User: What is the target here, and where on it does the binder sit? These are the two chains I have.
Target sequence: MKSNKSETQIGDVVAHIERDLSREETVRYFADAFREYGGTDLCLMLPGGMADGQMHPYGISGKLYEGELHANELTVLLPNAGKPVPTLAPARISGEDLRAVLESGRTFERKDASREALAPFRYEVSGAEVDYDADRKVRSLKVNGVEVADEDVFTVTYFDGAVETSRLTDAAVSDVKPAPAFTACKAAR
Starting minibinder, 63 residues: MMEKWMEDLLEDIKEDIEFLLDFIDNNDDDDDDDEYIEQVRNMLRNIMKKIMYLYLRYRRSQR

This is the structural model for those sequences.
Amino acid sequence: MKSNKSETQIGDVVAHIERDLSREETVRYFADAFREYGGTDLCLMLPGGMADGQMHPYGISGKLYEGELHANELTVLLPNAGKPVPTLAPARISGEDLRAVLESGRTFERKDASREALAPFRYEVSGAEVDYDADRKVRSLKVNGVEVADEDVFTVTYFDGAVETSRLTDAAVSDVKPAPAFTACKAAR
Amino acid sequence: MMEKWMEDLLEDIKEDIEFLLDFIDNNDDDDDDDEYIEQVRNMLRNIMKKIMYLYLRYRRSQR
């Protein structure tokens, strides 16, 4: 009957998560959601958090769990990277640069640590099908079922800082818009 | 009895804290390096975000 509005004002339901997701599945989920929000051909997303012996602040570090996702919960799941509001930027990327980004992976070299902690830190991409060979090189890269040519150009959404801008500014970054603070992300399905 | 999601998130938080402690233990001779301090700060921010997520979901489940 009477409700405590401060306790129920957790924000609108922005998604329903069908099952608990792994770290990689969570990053994929957000890549899909932000691709739709940005209205771009692609979205590139980096897993964040503690991986490869360091903290990666430009990506998604948490996991999504089954149930409703509310807007204020989304607020704490998005990367902050030391900024008050995370920035989603539309950019352009060539097929050649897209392939290079997907192959680049990040690695962390630990001080005094064995090199066993060094592992490729692979981008997730929404809007493309990527197939890697055993050497982590891109063997096949398709957008809408069509193999990507080096000279193709795609629009891409990414969090500021997650992709080296030299690979994107060659495609002439045209319009940067702030990410919706916390409310426009929608679940696939 | 504890929900499966809460157990998983608490374990995730615990692993992050263990990671932070290991990072400090293996890098303590760099403790005045700006890059080191920024890494520690980022790890703490990440842990706090997961704690806040736990809190928000827990509060919601108690209604």

Reply: The target is a 5'-nucleotidase C-terminal domain-containing protein from Eggerthella lenta, possibly one domain of it. The site centers on a long loop, roughly M50 to E66, flanked by a short strand (E68, H70) and a helix (N72 to L77). It mixes greasy side chains (M50, M55, P57, V76), an exposed aromatic (Y65) and charges of both signs (R23, K63, E73).

The binder is two helices joined by an acidic loop. In the starting model, binder helix 1 uses D8 against the target's K63 and Y65, and F19 against its M50. Binder helix 2 runs from M43 and N46, near target M55, to Y53, L56, R57 and R60, near target Y65 and E73. Everything said here about binding, outcomes included, comes from computed structure predictions, not from measurements.

User: Start with N46→L/M52→I/Y53→T/L56→E, all on binder helix 2. How does that design compare with the template, the starting sequence?

Reply: It is a poorer predicted binder, so the template stays. In the template, binder N46 touches target M55 and hydrogen-bonds to S61; L46 keeps only contact with S61. M52 loses its place on target V76, and T53 has only a faint touch on E73 and V76 where Y53 also covered Y65 and L77. E56 swaps L56's packing on N72, E73 and V76 for one hydrogen bond to N72. A likely reason is lost greasy surface along helix 2, though four mutations came together and the whole pose shifts.

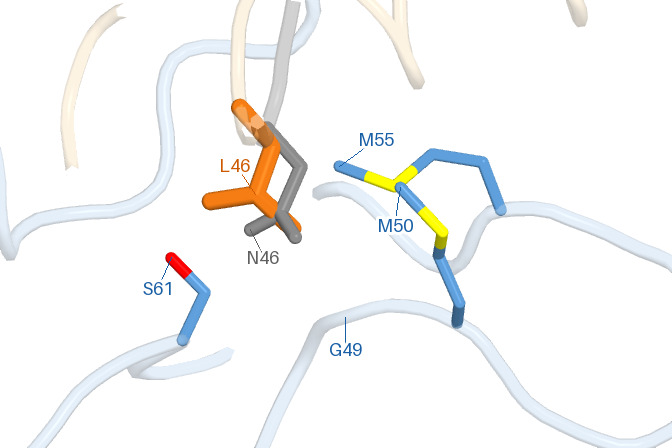
Close-up of N46→L near target residues G49, M50, M55 and S61, with the old side chain in gray, the new one in orange and the target in blue. These views use one predicted model apiece and draw its polar contacts as dashes; the description keeps to bonds found in a majority of the models.

User: Next, D8→Q/D22→E on binder helix 1, made on the same template?

Reply: Predicted affinity decreases sharply, and the template is unchanged. Binder D8 forms a salt bridge with target K63 and a hydrogen bond with Y65, while also packing on Y65. Q8 keeps only the packing. D22 has no steady target contact before or after, so the visible loss is at position 8, probably because glutamine carries no charge to pair with the lysine.

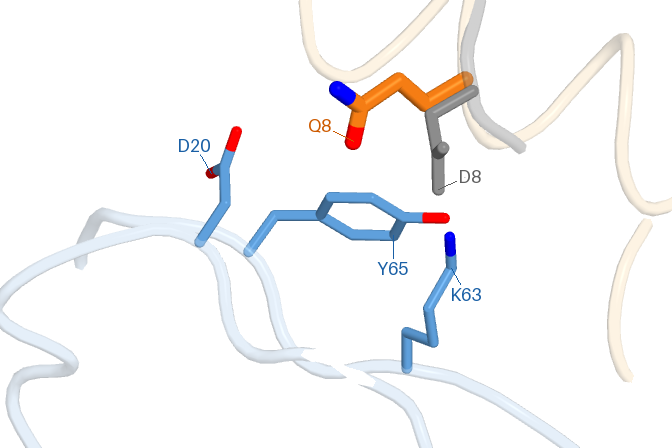
Close-up of D8→Q with target residues D20, K63 and Y65.

User: Then D8→T/Q39→K/L56→F/R57→E, again on the starting sequence?

Reply: This is a far poorer predicted binder, and the template stands. The model settles on no reliable placement, so there are no new contacts to interpret. What is at stake is clear from the template: D8's bonds to target K63 and Y65, Q39's contacts with Q54 and M55, L56's packing on N72, E73 and V76, and R57's hydrogen bond to the backbone of E66. Reversing the charge at 57, close to the target's acidic E73, may contribute, but the mutations can't be separated.

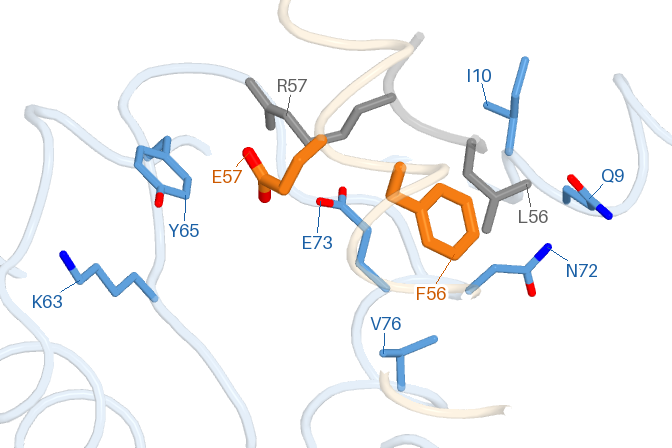
Close-up of L56→F and R57→E with target residues Q9, I10, K63, Y65, N72, E73 and V76.

User: What about N46→F/R60→N, both on binder helix 2?

Reply: Predicted affinity increases, and this design becomes the new template. F46 spreads over target G48, G49, M50, M55, P57 and S61, where N46 reached only M55 and S61. N60 gives up R60's salt bridge with target E73 but hydrogen-bonds to N72, E73 and the backbone of G11, still resting on H70. Nearby, binder Y53 gains a hydrogen bond to the backbone of K63. The broad aromatic ring plausibly suits this partly greasy loop, but neither mutation is tested alone.

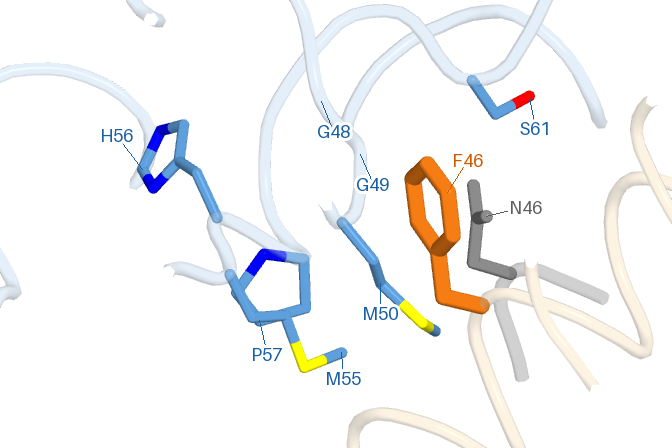
Close-up of N46→F with target residues G48, G49, M50, M55, H56, P57 and S61.

User: On that new template, how does F19→W/R57→Y/R59→L/R63→L do?

Reply: It is a much poorer predicted binder, so the F46/N60 template is kept. No dependable pose emerges, which leaves the cause open. In the template, binder F19 lies on target M50, A51 and G53, and R57 on Y65 and E73; R59 and R63 make only passing contact with the target's far edge, around I10. The contacts can't say which substitution does the damage.

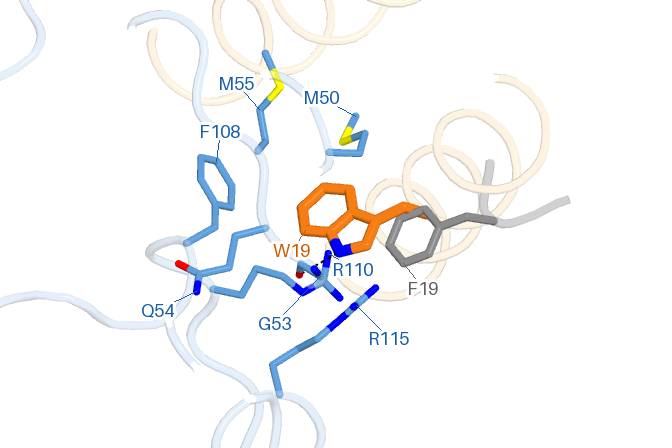
Close-up of F19→W with target residues M50, G53, Q54, M55, F108, R110 and R115.

User: And D8→N/L9→M/F19→L/L56→M?

Reply: Predicted affinity decreases by a large margin; the template is retained. N8 still lies against target Y65 but loses the salt bridge with K63 and the hydrogen bond to Y65. L19 holds on to M50 alone, dropping A51 and G53. M9 gains contact with Y65, and M56 touches the same N72, E73 and V76 as L56 did. The missing negative charge at position 8 is the likeliest contributor, since asparagine is neutral, but the four mutations are not isolated.

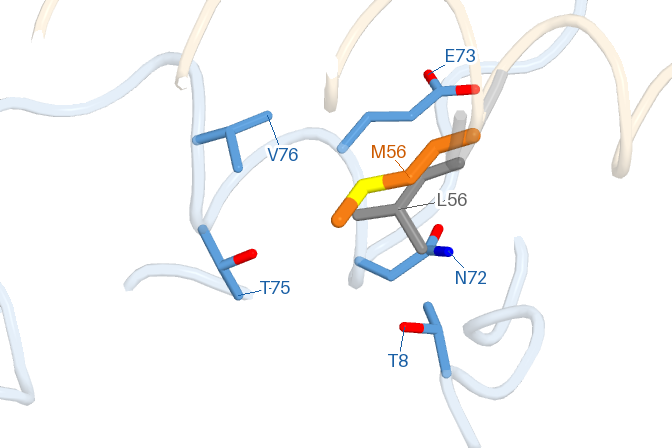
Close-up of L56→M with target residues T8, N72, E73, T75 and V76.

User: Now N42→D/K50→Q/L56→I/R59→D, still on the F46/N60 template?

Reply: This is a better predicted binder and becomes the template. D42 adds target Y58 to the existing contact with P57, by packing and a hydrogen bond. Q50 hydrogen-bonds to the backbone of S61, which K50 only grazed. I56 keeps L56's contacts with N72, E73 and V76, while D59 has no steady partner. The pose also shifts, and the unmutated binder D12 now forms salt bridges with target R23 and K63. Those paired charges may help, but credit belongs to the set.

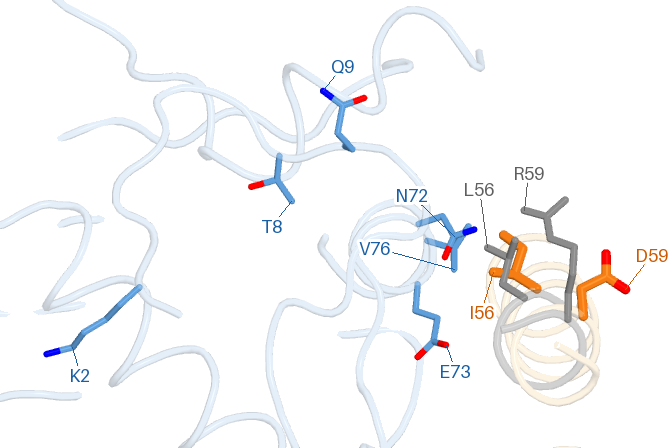
Close-up of L56→I and R59→D with target residues K2, T8, Q9, N72, E73 and V76.

User: From this newer template, what does L9→V/F19→K/D42→N/I56→K give?

Reply: Predicted affinity decreases, so the template holds. K19 still touches target M50 and hydrogen-bonds to its backbone, but loses F19's contacts with Q54 and M55. N42 moves onto M55, giving up P57 and the hydrogen bond to Y58. K56 keeps N72 and V76 but not E73, and V9 gains packing on Y65. Swapping greasy side chains for charged ones at 19 and 56 probably costs more than the new hydrogen bond returns.

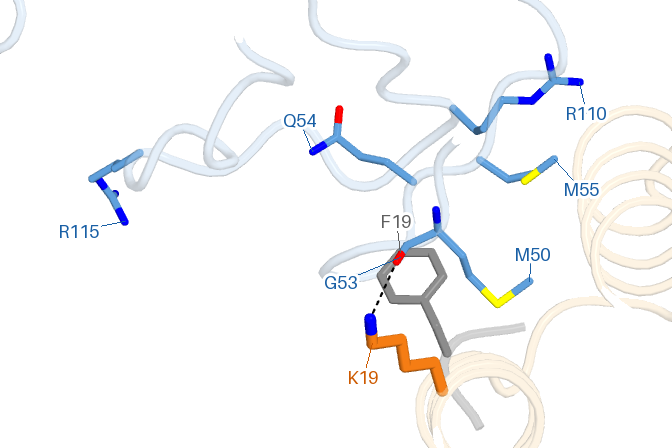
Close-up of F19→K with target residues M50, G53, Q54, M55, R110 and R115.

User: How about D42→Y/F46→D, two neighbors on binder helix 2?

Reply: It is a poorer predicted binder, and the template stays. D46 retains target G49 and hydrogen-bonds to S61, but the rest of F46's cover, over G48, M55, P57 and I60, is gone. Y42 packs on M55 and P57 without D42's hydrogen bond to Y58. The pose moves, and D12 loses its salt bridge with R23. A small charged side chain is probably a weak substitute for phenylalanine's greasy surface, though the two mutations come as a pair.

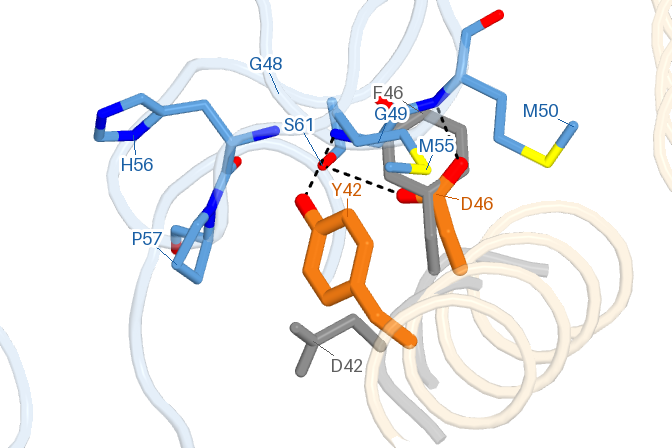
Close-up of F46→D and D42→Y with target residues G48, G49, M50, M55, H56, P57 and S61.

User: Consider L9→I/D12→Y/F19→M/Y53→F on the same template.

Reply: Predicted affinity decreases, leaving the template in place. Y12 packs on target K63 but can't replace D12's salt bridges with R23 and K63. M19 keeps M50 and loses Q54 and M55. F53 still covers Y65, E73, V76 and L77, yet drops the hydrogen bond to K63's backbone, as expected without tyrosine's hydroxyl. I9 gains contact with Y65. The pose shifts as well, so the blame can't be divided.

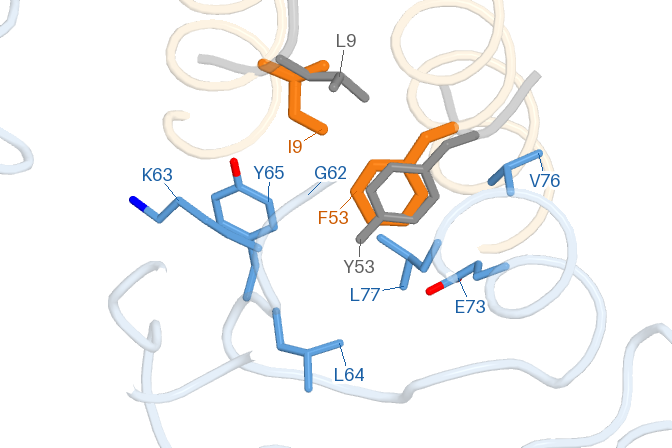
Close-up of Y53→F and L9→I with target residues G62, K63, L64, Y65, E73, V76 and L77.

User: Then the pair L9→I/R41→S?

Reply: Predicted affinity stays about level, and the template is not replaced. I9 packs on target Y65, which L9 only brushes, while position 41 has no steady target contact with either residue. Against that small gain, binder Q50 loses its hydrogen bond to the backbone of S61, and R57 loses its own to the backbone of E66. These changes may simply offset one another.

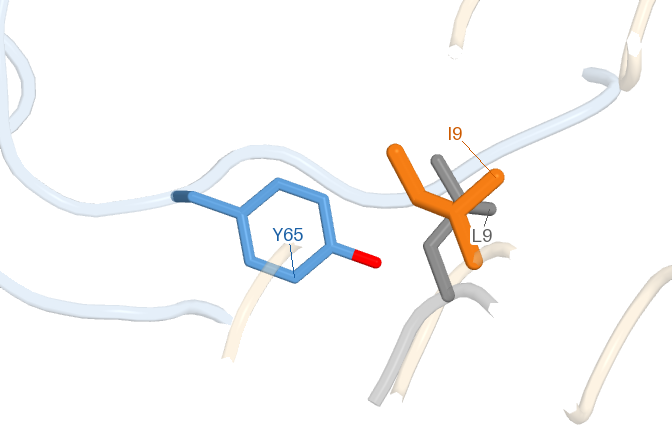
Close-up of L9→I with target residue Y65.

User: What happens with K4→F/D16→S/M43→I/R45→D?

Reply: There is no clear change in predicted affinity, so the template carries on. F4 finds new contacts with target D20 and Y65, and I43 trades P57 for F108 while keeping M55. S16 only skims M50 and M55, and D45 loses R45's faint touch on G82. Elsewhere, binder D22 gains a salt bridge with target R110 as D12 loses its bridge with R23. Gains and losses seem roughly balanced.

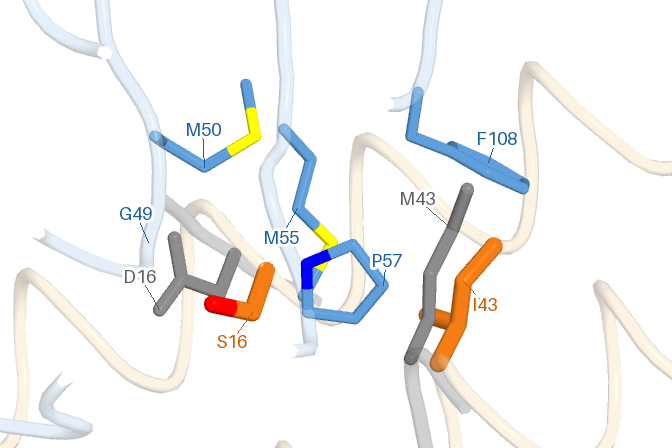
Close-up of M43→I and D16→S with target residues G49, M50, M55, P57 and F108.

User: And D12→P/N60→D, one mutation on each binder helix?

Reply: This is a far poorer predicted binder; the template is unchanged. P12 has no steady target contact, so both salt bridges, to R23 and K63, disappear. D60 loses N60's packing on H70 and its hydrogen bonds to N72 and E73, and sits near E73 with the same negative charge. Repulsion there is a plausible part of the loss, but proline can also disrupt a helix, and the pair leaves the two effects entangled.

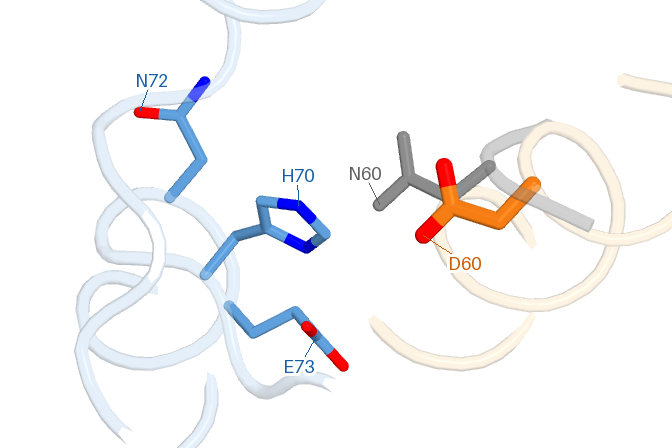
Close-up of N60→D with target residues H70, N72 and E73.

User: Position 60 also changes in L9→I/E15→K/D16→S/N60→Y. What is predicted there?

Reply: Predicted affinity is essentially unchanged, and the template remains. Y60 packs on target H70 and N72 and hydrogen-bonds to N72, though it loses the bond to E73. K15 now packs on M50, S16 stays on M55, and I9 packs on Y65. In exchange, D12 loses its salt bridge with K63, and Q50 loses its contacts with S61. Tyrosine is uncharged, which may be why it is tolerated beside E73.

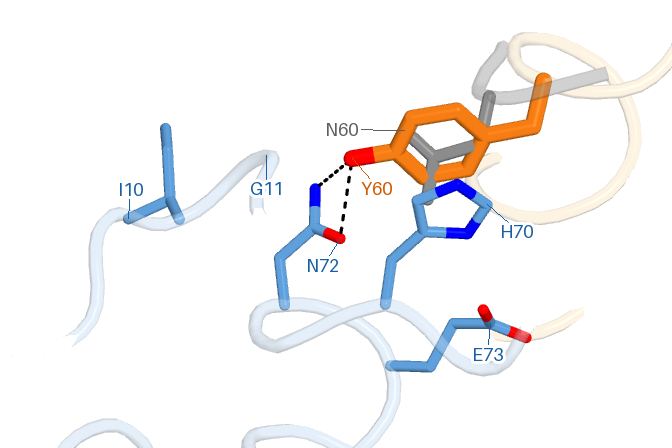
Close-up of N60→Y with target residues I10, G11, H70, N72 and E73.

User: Next is D16→H/Q39→V/F46→R/I47→R.

Reply: Predicted affinity decreases heavily, so the template is kept. R46 abandons F46's loop contacts for target V76 and the backbones of V76 and L78. R47 leaves M55 for S61 and the backbone of V76. H16 moves from M55 to M50, and V39 from F108 to M55 and P57. The pose shifts, and D12 loses both salt bridges. Two bulky charges replacing greasy side chains at 46 and 47 are a likely, though unisolated, cause.

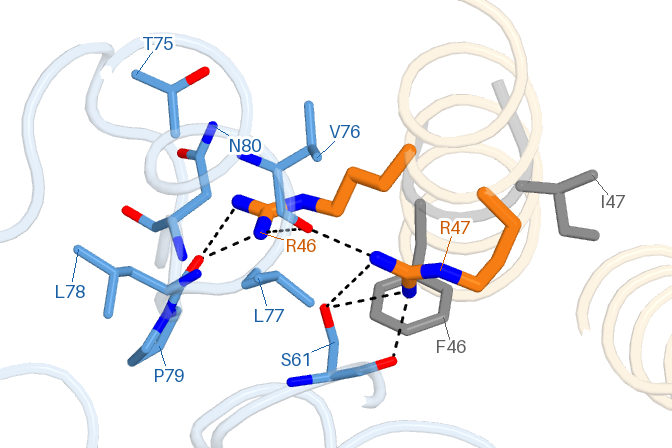
Close-up of F46→R and I47→R, with the old binder laid onto the new pose, and target residues S61, T75, V76, L77, L78, P79 and N80.

User: And L9→V/D16→Q/F19→Y/F46→Q?

Reply: Predicted affinity is about the same, and the template is not replaced. Q46 gives up target G48 and I60 but keeps G49, M55, P57 and S61, adding a hydrogen bond to S61's backbone. Y19 holds all of F19's partners: M50, Q54 and M55. Q16 reaches G49 and M50 as well as M55, and V9 packs on Y65. Glutamine's uncharged, fairly long side chain probably keeps enough contact at 46.

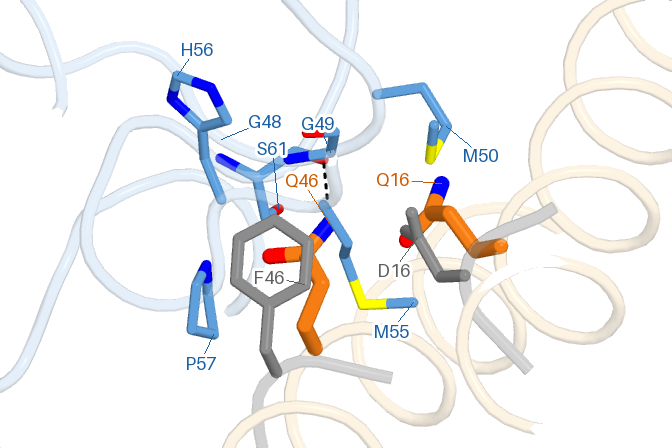
Close-up of F46→Q and D16→Q with target residues G48, G49, M50, M55, H56, P57 and S61.

User: Which design is best overall, then?

Reply: The best is the template that carries N42→D/N46→F/K50→Q/L56→I/R59→D/R60→N relative to the start. It is a far better predicted binder than the starting sequence, with a confidently modelled interface.
Best design: MMEKWMEDLLEDIKEDIEFLLDFIDNNDDDDDDDEYIEQVRDMLRFIMKQIMYLYIRYDNSQR

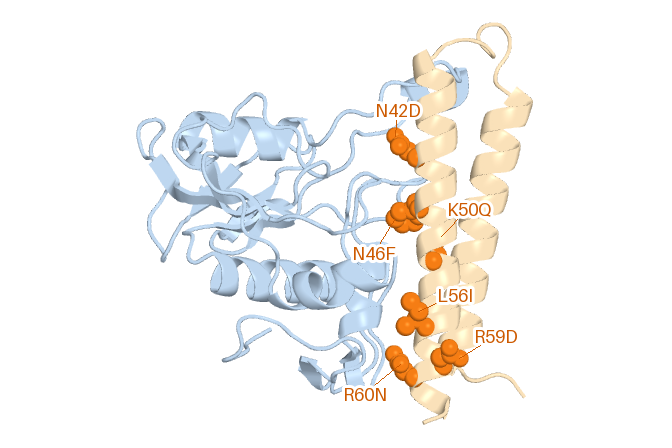
The whole final complex, with the target in pale blue, the binder in pale orange and the side chains that differ from the start as orange spheres.

User: So what does this target want from a binder?

Reply: On binder helix 1, the predictions favor an acid at position 8, facing target K63 and Y65: Q, T and N all appear in far poorer designs. D12 also looks useful between R23 and K63, since Y and P both come with losses, though alongside other mutations. Position 19 favors F, with Y tolerated, against M50, Q54 and M55; designs with L, M, K or W there do worse. Positions 9 and 16 look more forgiving: I or V at 9, and S or Q at 16, occur in designs that hold level.

On binder helix 2, position 46 favors a side chain that can cover the loop from G48 to S61. F is in the best design and Q is tolerated, while designs with D or R fall behind. Y53 and a medium-sized greasy residue at 56, I or L, suit Y65 and the V76 helix; E and K at 56 accompany losses. R57 is best kept near E66 and E73. At 60, N or Y can work beside H70 and N72, but an acid next to E73 is a risk.

The thing to avoid is charge in the wrong place: losing the acids that face R23 and K63, adding an acid beside E73, or putting charged groups where the greasy loop wants cover. Most of these mutations were tried in groups, so these are leanings of the predictions, not proven rules.